# Designing a nanobody against an ACT domain-containing protein

The target is an ACT domain-containing protein from the Parcubacteria group.

Target sequence: MTASLTIYTENKPAVIARIANLLRKRNISIEAIHADTKKMVARVYGAKASVIEIIAEFKDEHQCENVARQIERLINVLKVNSKIKF

Starting nanobody, numbered sequentially: QVQLVESGGGLVQAGDSLTLSCAASGRTFSRYGMGWFRQHPGKEREFVASIAKIGSSTYYADSVKGRFTISRDDVKNMVYLQMNSLKPEDTAVYYCAAEELYESDGTLVSEIYWGQGTQVTVSS

Predicted starting complex, target first:
Amino acid sequence: MTASLTIYTENKPAVIARIANLLRKRNISIEAIHADTKKMVARVYGAKASVIEIIAEFKDEHQCENVARQIERLINVLKVNSKIKF
Amino acid sequence: QVQLVESGGGLVQAGDSLTLSCAASGRTFSRYGMGWFRQHPGKEREFVASIAKIGSSTYYADSVKGRFTISRDDVKNMVYLQMNSLKPEDTAVYYCAAEELYESDGTLVSEIYWGQGTQVTVSS
């Protein structure tokens, strides 16, 4: 099944590589990746947030949700949202 | 919703050190970005220090960099501010803050929760 992951990150050099390695280890094929800088002023922390969108093939919804939670635990990842594609 | 209670404030001499503590209640403490702000008499709150929700990134206002250190303990649900080499200009009410992030229509939005504050007074 195809799903999108919207990943909000601190803009640090290794973040994309960590996400890609997590997907590679789980044999998940990336269909598209788009990274864009969006400015976000966080009153508690002063870092700007970047947005990474990944469209990938998952075995099922459970794998997608589990991977989203695992990505959210990575260093410099602030928030992950997943959306199923039809 | 998170509730925050600061402690550890007091009266100290210039050059002294002080540690502020912030106890957070509520579920999923690890998902909040945590920080410290301070308010001088008659002024708006100003940013002091912050630490990301995973505890890997720290940020400091220029006026405290090298003197203050923020840390968090996600097991105990605690945030700390170690304040060294205190100056009279550090006199303020210090507030703990928690940031909850959520997505709204493709946009990242934040909501800030505040503690009641703890007074720090640094005499000459």
């Amino acid at each position: 099944m195809t799903a999108s992951l919207t990943i909000y990150t601190e803009n640090k050099p290794a973040v994309i590589a960590r996400i890609a390695n997590l997907l590679r280890k789980r044999n998940i094929s990336i269909e598209a990746i788009h990274a864009d800088t969006k400015k976000m002023v966080a009153r508690v922390y002063g870092a700007k947030a970047s947005v990474i969108e990944i469209i990938a093939e998952f075995k099922d919804e459970h794998q997608c949700e589990n991977v989203a939670r695992q990505i959210e635990r990575l260093i410099n990842v602030l928030k992950v949202n997943s959306k199923i594609k039809f | 919703q998170v509730q925050l209670v600061e402690s550890g404030g007091g009266l100290v001499q210039a050059g002294d050190s002080l540690t502020l503590s912030c106890a957070a209640s509520g579920r999923t403490f690890s998902r909040y970005g945590m920080g410290w702000f301070r308010q001088h008499p008659g002024k708006e709150r100003e940013f002091v220090a912050s630490i990301a929700k995973i505890g890997s990134s720290t940020y400091y206002a220029d006026s405290v960099k090298g003197r203050f250190t923020i840390s968090r303990d996600d097991v105990k649900n605690m945030v700390y501010l170690q304040m060294n080499s205190l100056k009279p200009e550090d006199t303020a009410v210090y507030y703990c803050a928690a940031e909850e992030l959520y997505e709204s229509d493709g946009t990242l939005v934040s909501e800030i929760y505040w503690g009641q504050g703890t007074q720090v007074t640094v005499s000459s």

All structures and binding effects here are model predictions, not experimental findings.

## S50Q+A52L+I54N

Problem: Does S50Q+A52L+I54N leave predicted binding better or worse than in the starting nanobody?

Solution: Better, and this design becomes the reference. The starting nanobody has no reliable pose, but this one docks with all the new CDR2 residues engaged. Q50 rests against the target's V44 and Y45, and L52 against its E10. N54 hydrogen-bonds to the target backbone at E72, R73 and L74, which an isoleucine side chain cannot do. The replacements arrive together, so they share the credit.

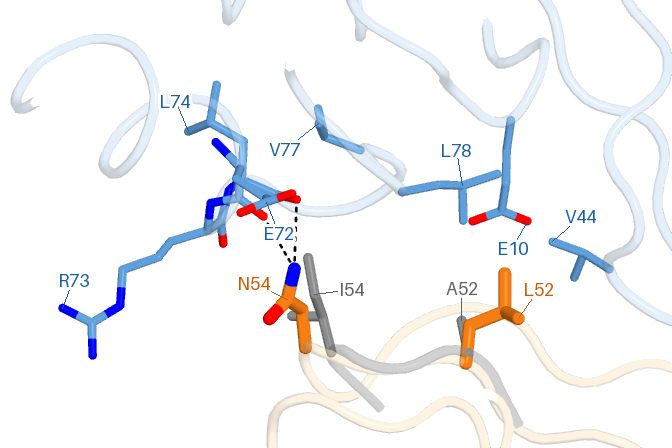
I54N and A52L near the target's E10, E72, R73 and L74, with old side chains gray, new ones orange and target residues blue. Only one of the repeated predictions is pictured each time, with dashes for its possible hydrogen bonds; the text counts only contacts that most of the models share.

## S56G+Y59F+E99Q

Problem: Is S56G+Y59F+E99Q a predicted upgrade over the reference?

Solution: Yes, it's an upgrade, and all three replacements stay. In CDR2, G56 gives up serine's packing on the target's I75. F59 keeps tyrosine's contact with target A47 but lacks the hydroxyl that bonded to target E10, which now bonds to the binder's S57 backbone. In CDR3, Q99 touches target V44 as glutamate did, without the charge. The binder's K53 and E103 lose hydrogen bonds, so the contacts alone do not explain the gain.

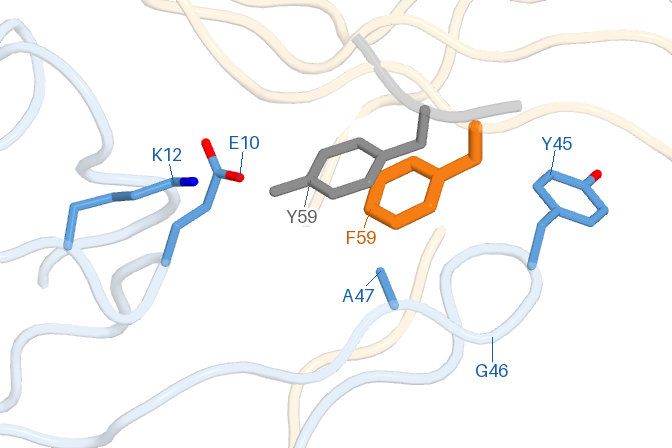
Y59F beside the target's E10, G46 and A47.

## L52I+F59I

Problem: Does predicted binding rise after L52I+F59I?

Solution: No, it falls sharply, and the reference stands. In its CDR2, L52 lies against the target's E10 and F59 against A47, whereas the variant finds no dependable pose. Isoleucine is also hydrophobic, but it branches close to the backbone and may fit one or both sites poorly.

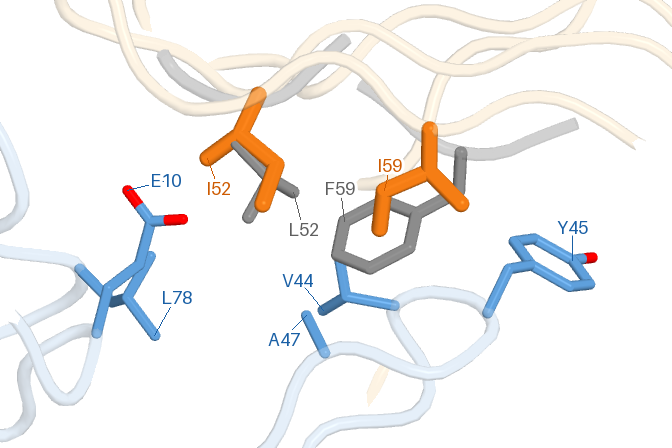
L52I and F59I with the target's E10, V44, Y45, A47 and L78.

## T107R+I112D

Problem: Should T107R+I112D be considered a downgrade in predicted binding?

Solution: No, it's an upgrade and the new reference. Both positions are in CDR3. R107 only grazes the target's Y8 and V41, as threonine did. D112 keeps isoleucine's packing on target Y45 and adds a hydrogen bond, a natural pairing of carboxylate and tyrosine. The binder's Q50 also gains a bond to the target's A47 backbone, and L52 reaches target L78. D112 looks the likelier contributor, though it is not tested alone.

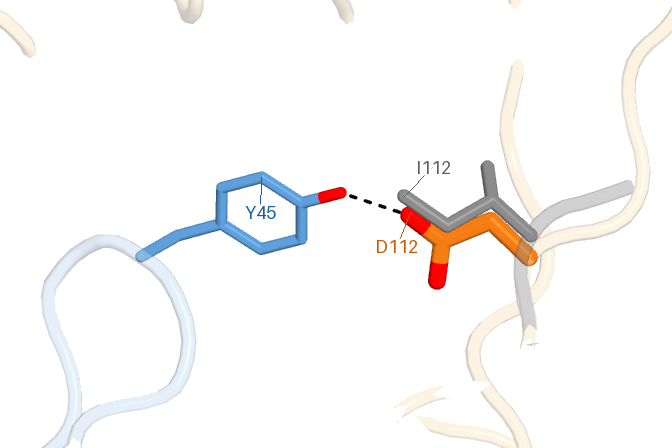
I112D next to the target's Y45.

## F59M

Problem: Is predicted binding better or worse with F59M?

Solution: Much worse, so F59 stays. The phenylalanine in CDR2 covers the target's G46 and A47, while methionine reaches only G46. The binder's Q50 trades its bonds to the G46 and A47 backbone for a bond to that of Y45, and framework F47 loses contact with target Y45. A flat, rigid ring probably holds this target loop in place better than a flexible chain does.

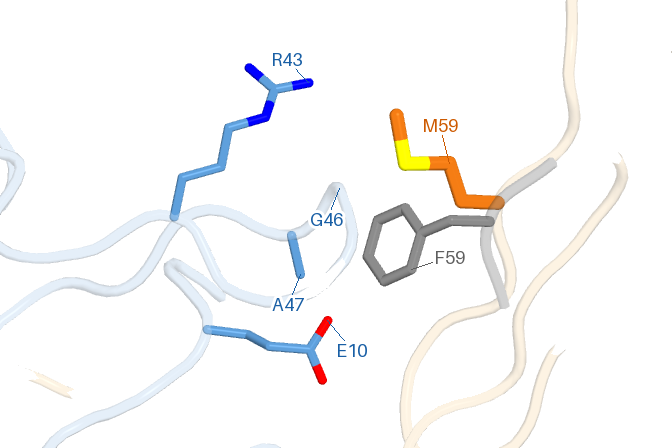
F59M beside the target's G46 and A47.

## G56S+E103D+D112I

Problem: Is G56S+E103D+D112I expected to be an upgrade?

Solution: No, it's a large downgrade with no reliable pose, and it is dropped. In the reference, G56 skims the target's E10, I75 and N76, while in CDR3, E103 bonds to target Y8 and D112 to target Y45. Isoleucine cannot make that last bond, and the shorter aspartate may not reach Y8. Earlier designs dock with S56 and I112, which casts suspicion on E103D without isolating it.

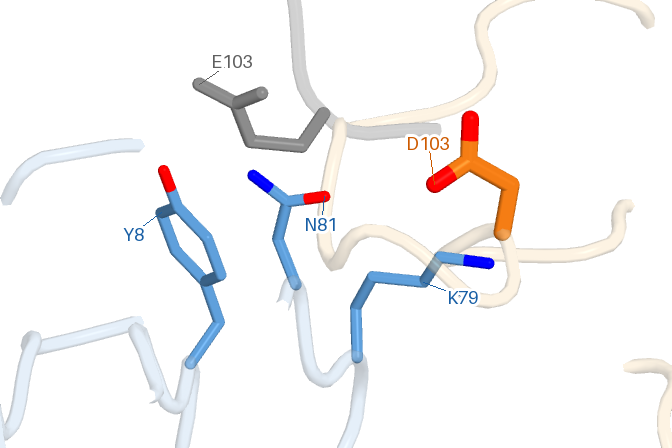
E103D, laid onto the earlier design's pose, near the target's Y8, K79 and N81.

## L101Y

Problem: Does modelled binding rise after L101Y?

Solution: No, it falls steeply, and L101 is kept. This CDR3 leucine nestles against the target's V44 and L78, a good match of aliphatic side chains. Tyrosine alone is enough to leave the model without a trustworthy pose, probably because its larger ring and polar hydroxyl do not suit that hydrophobic spot.

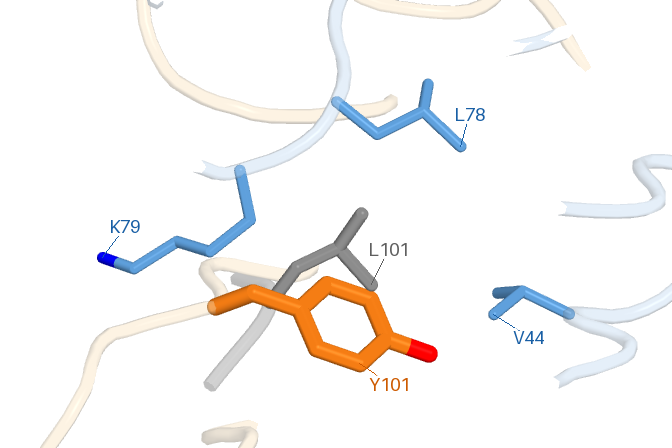
L101Y, laid onto the earlier design's pose, with the target's V44, L78 and K79.

## G33N

Problem: Does G33N count as a predicted downgrade from the reference?

Solution: No, it's an upgrade, and the reference now carries N33. The CDR1 glycine has no lasting contact with the target, and asparagine only brushes target L78. The binder's Q99 also picks up packing on target V44. These changes are modest, so the benefit may be indirect, perhaps through support for the neighboring loops.

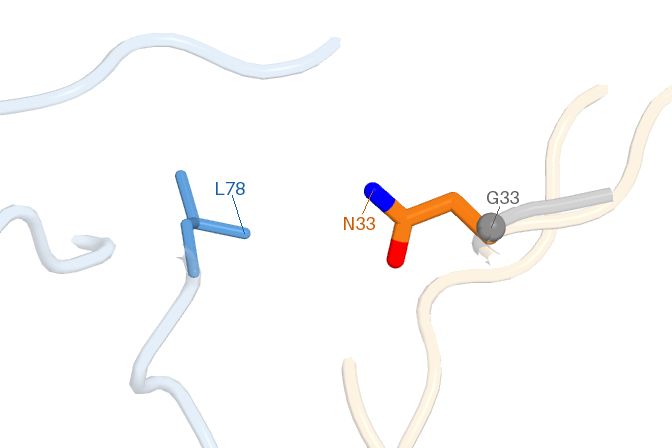
G33N near the target's L78.

## F59I+L108V+D112Y

Problem: Does F59I+L108V+D112Y make computed binding better or worse?

Solution: Far worse, and the reference is unchanged. I59 only skims the target loop that phenylalanine covers. In CDR3, L108 contacts the target's Y8, A42 and K79, but the shorter valine reaches just Y8 and V41. Y112 bonds to the target's R43 backbone in place of Y45. The binder's N54 gains a backbone bond at target V77, while Q50 loses those at V44 and G46. Several sites loosen together, so no single replacement takes the blame.

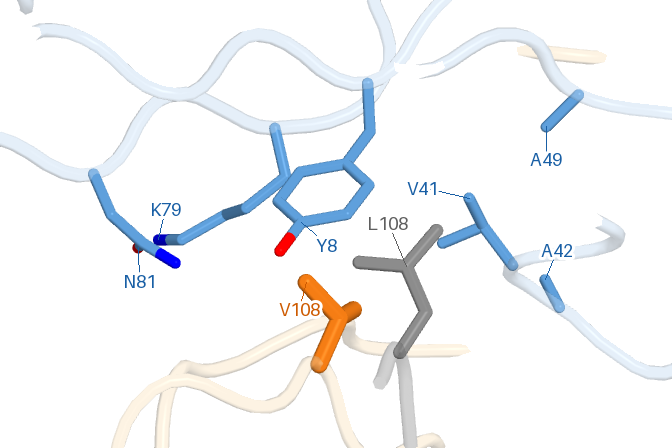
L108V among the target's Y8, V41, A42 and K79.

## Q50S+E103P+D112I

Problem: Is Q50S+E103P+D112I an upgrade for predicted binding?

Solution: No, it's a downgrade and is set aside. Q50 bonds to the target backbone at V44, G46 and A47, while the shorter serine bonds only at Y45. P103 touches the target's K79 and N81 but cannot reproduce glutamate's hydrogen bonds to Y8 and N81. I112 loses the bond to target Y45 and hardly meets it. The combined loss of polar contacts plausibly explains the decline.

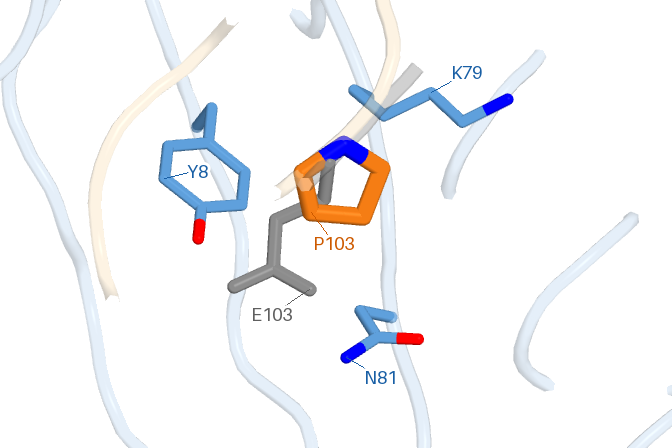
E103P beside the target's Y8, K79 and N81.

## N54D+Y102D

Problem: Is binding predicted to rise after N54D+Y102D?

Solution: No, it drops a long way, no convincing pose remains, and neither replacement is kept. In the reference, N54 bonds to the target backbone from E72 to L74, where a helix ends, and Y102 in CDR3 lightly touches target K79. Aspartate has asparagine's shape but cannot donate hydrogen bonds, and backbone carbonyls would likely repel it. That is a plausible cause, although Y102D may contribute.

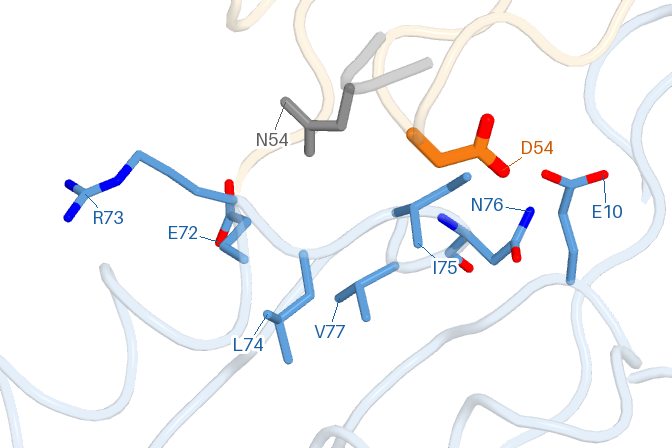
N54D, laid onto the earlier design's pose, near the target's E72, R73 and L74.

## L52R+S57P

Problem: Should we expect L52R+S57P to be a downgrade?

Solution: Yes, a large one, with no dependable pose, so the reference holds. L52 sits among the target's E10, A47 and L78, a partly hydrophobic site that may not accept a long, charged arginine. S57 bonds to target E10 through both its side chain and its backbone, and proline has neither the hydroxyl nor the backbone NH. Either CDR2 change could be responsible.

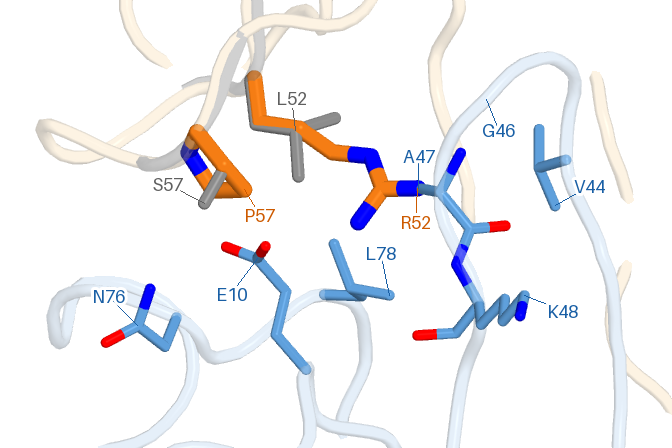
L52R and S57P, laid onto the earlier design's pose, with the target's E10, A47 and L78.

## N33Q+L108D

Problem: Does N33Q+L108D leave modelled binding better or worse?

Solution: Much worse, and both replacements are discarded. Q33 brushes the target's L78 just as asparagine does. D108 gains a hydrogen bond to target Y8 but abandons leucine's packing on A42 and K79. Elsewhere, the binder's Q99 gains a backbone bond at target R43, while Q50 loses its bond to G46 and K53 its salt bridge with target E72. The new bonds apparently cannot make up for these losses.

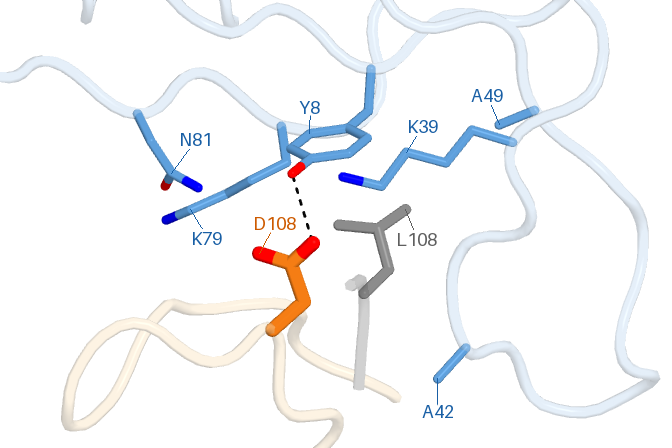
L108D among the target's Y8, A42 and K79.

## S57F

Problem: Is S57F a predicted upgrade?

Solution: No, it's a major downgrade, so S57 remains. Phenylalanine finds packing on the target's I75 and N76 but forfeits serine's hydrogen bonds to E10. The binder's F59 now touches E10, and K53 exchanges its salt bridge with target E72 for a backbone bond. This lone change suggests that a small donor facing E10 is worth more than extra hydrophobic surface.

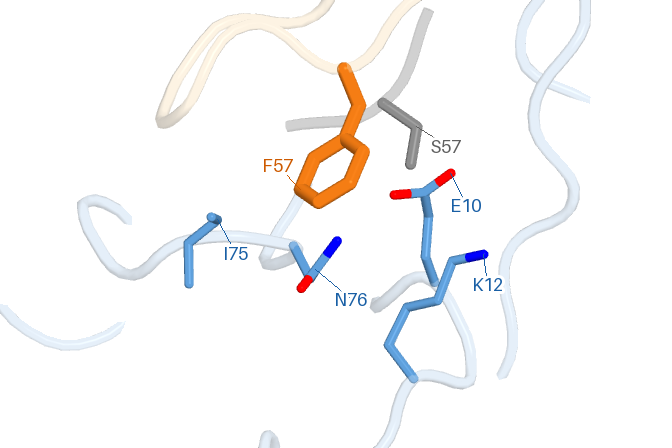
S57F with the target's E10, I75 and N76.

## S57R+L108Y+D112E

Problem: Does computed binding rise after S57R+L108Y+D112E?

Solution: No, it falls heavily, and the reference is retained. The variant cannot be placed reliably, so only the old contacts offer clues. Arginine complements the charge of target E10 but is much longer than S57. Tyrosine may crowd the space L108 fills between the target's Y8, A42 and K79, and glutamate may overshoot D112's bond to target Y45. Their effects cannot be separated.

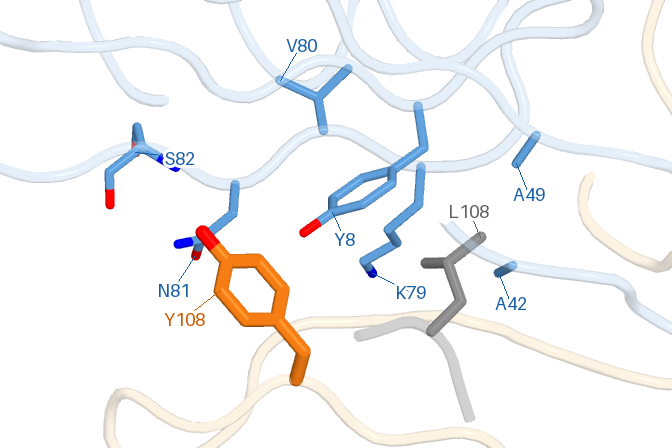
L108Y, laid onto the earlier design's pose, near the target's Y8, A42 and K79.

## Q99F+L108M

Problem: Should Q99F+L108M be called a predicted downgrade?

Solution: Yes, a downgrade, and it is not carried forward. M108 preserves leucine's contacts and adds the target's V41. F99 keeps glutamine's packing on target Y45 but loses V44. Hydrogen bonds also disappear between the binder's Q50, N54 and D112 and the target's G46, R73 and Y45, respectively. The bulky ring may disturb the fit around Y45, but neither replacement is tested alone.

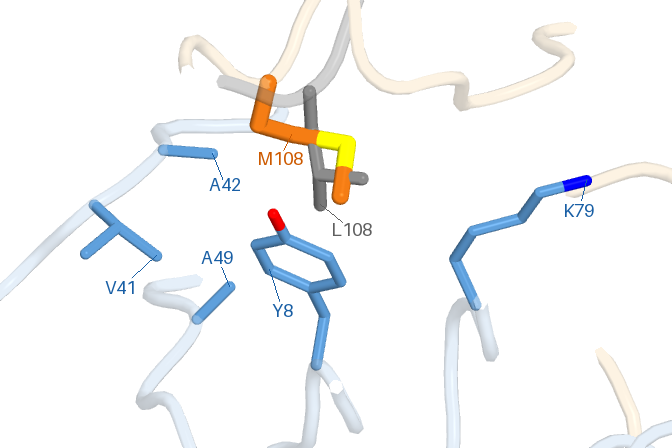
L108M among the target's Y8, V41, A42 and K79.

## The final design

The best design carries G33N+S50Q+A52L+I54N+S56G+Y59F+E99Q+T107R+I112D. It is predicted to bind far better than the starting nanobody, with moderate confidence in the modelled interface.

Final sequence: QVQLVESGGGLVQAGDSLTLSCAASGRTFSRYNMGWFRQHPGKEREFVAQILKNGGSTFYADSVKGRFTISRDDVKNMVYLQMNSLKPEDTAVYYCAAQELYESDGRLVSEDYWGQGTQVTVSS

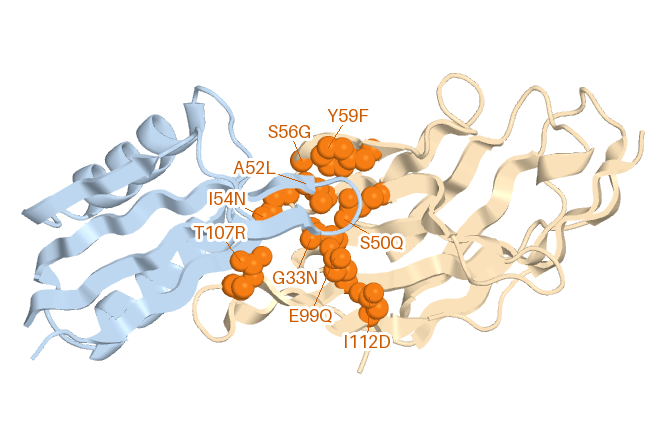
The whole final complex, with the target pale blue, the binder pale orange and side chains that differ from the start as orange spheres.

## What this target wants from a binder

The predictions favor a CDR2 that hydrogen-bonds to the target's backbone through neutral amides: Q50 at V44, G46 and A47, and N54 at E72 to L74. They also favor a small donor, S57, facing target E10, and an aromatic ring, F59, over target G46 and A47. The binder's K53 supplies a salt bridge to target E72.

For packing, they favor leucines: L52 and L101 around the target's L78, and L108 against its Y8, A42 and K79. Target Y45 is surrounded by the binder's F37, F47, Q50 and Q99 and hydrogen-bonded by D112, while E103 bonds to the target's Y8 and N81. At the edge, asparagine is preferred to glycine at binder position 33.

The clearest things to avoid, each predicted to be costly alone, are methionine at binder position 59, tyrosine at 101 and phenylalanine at 57. Combined replacements also argue, less directly, against charge at 52, 54 or 108 and against giving up the hydrogen bonds of Q50, E103 and D112.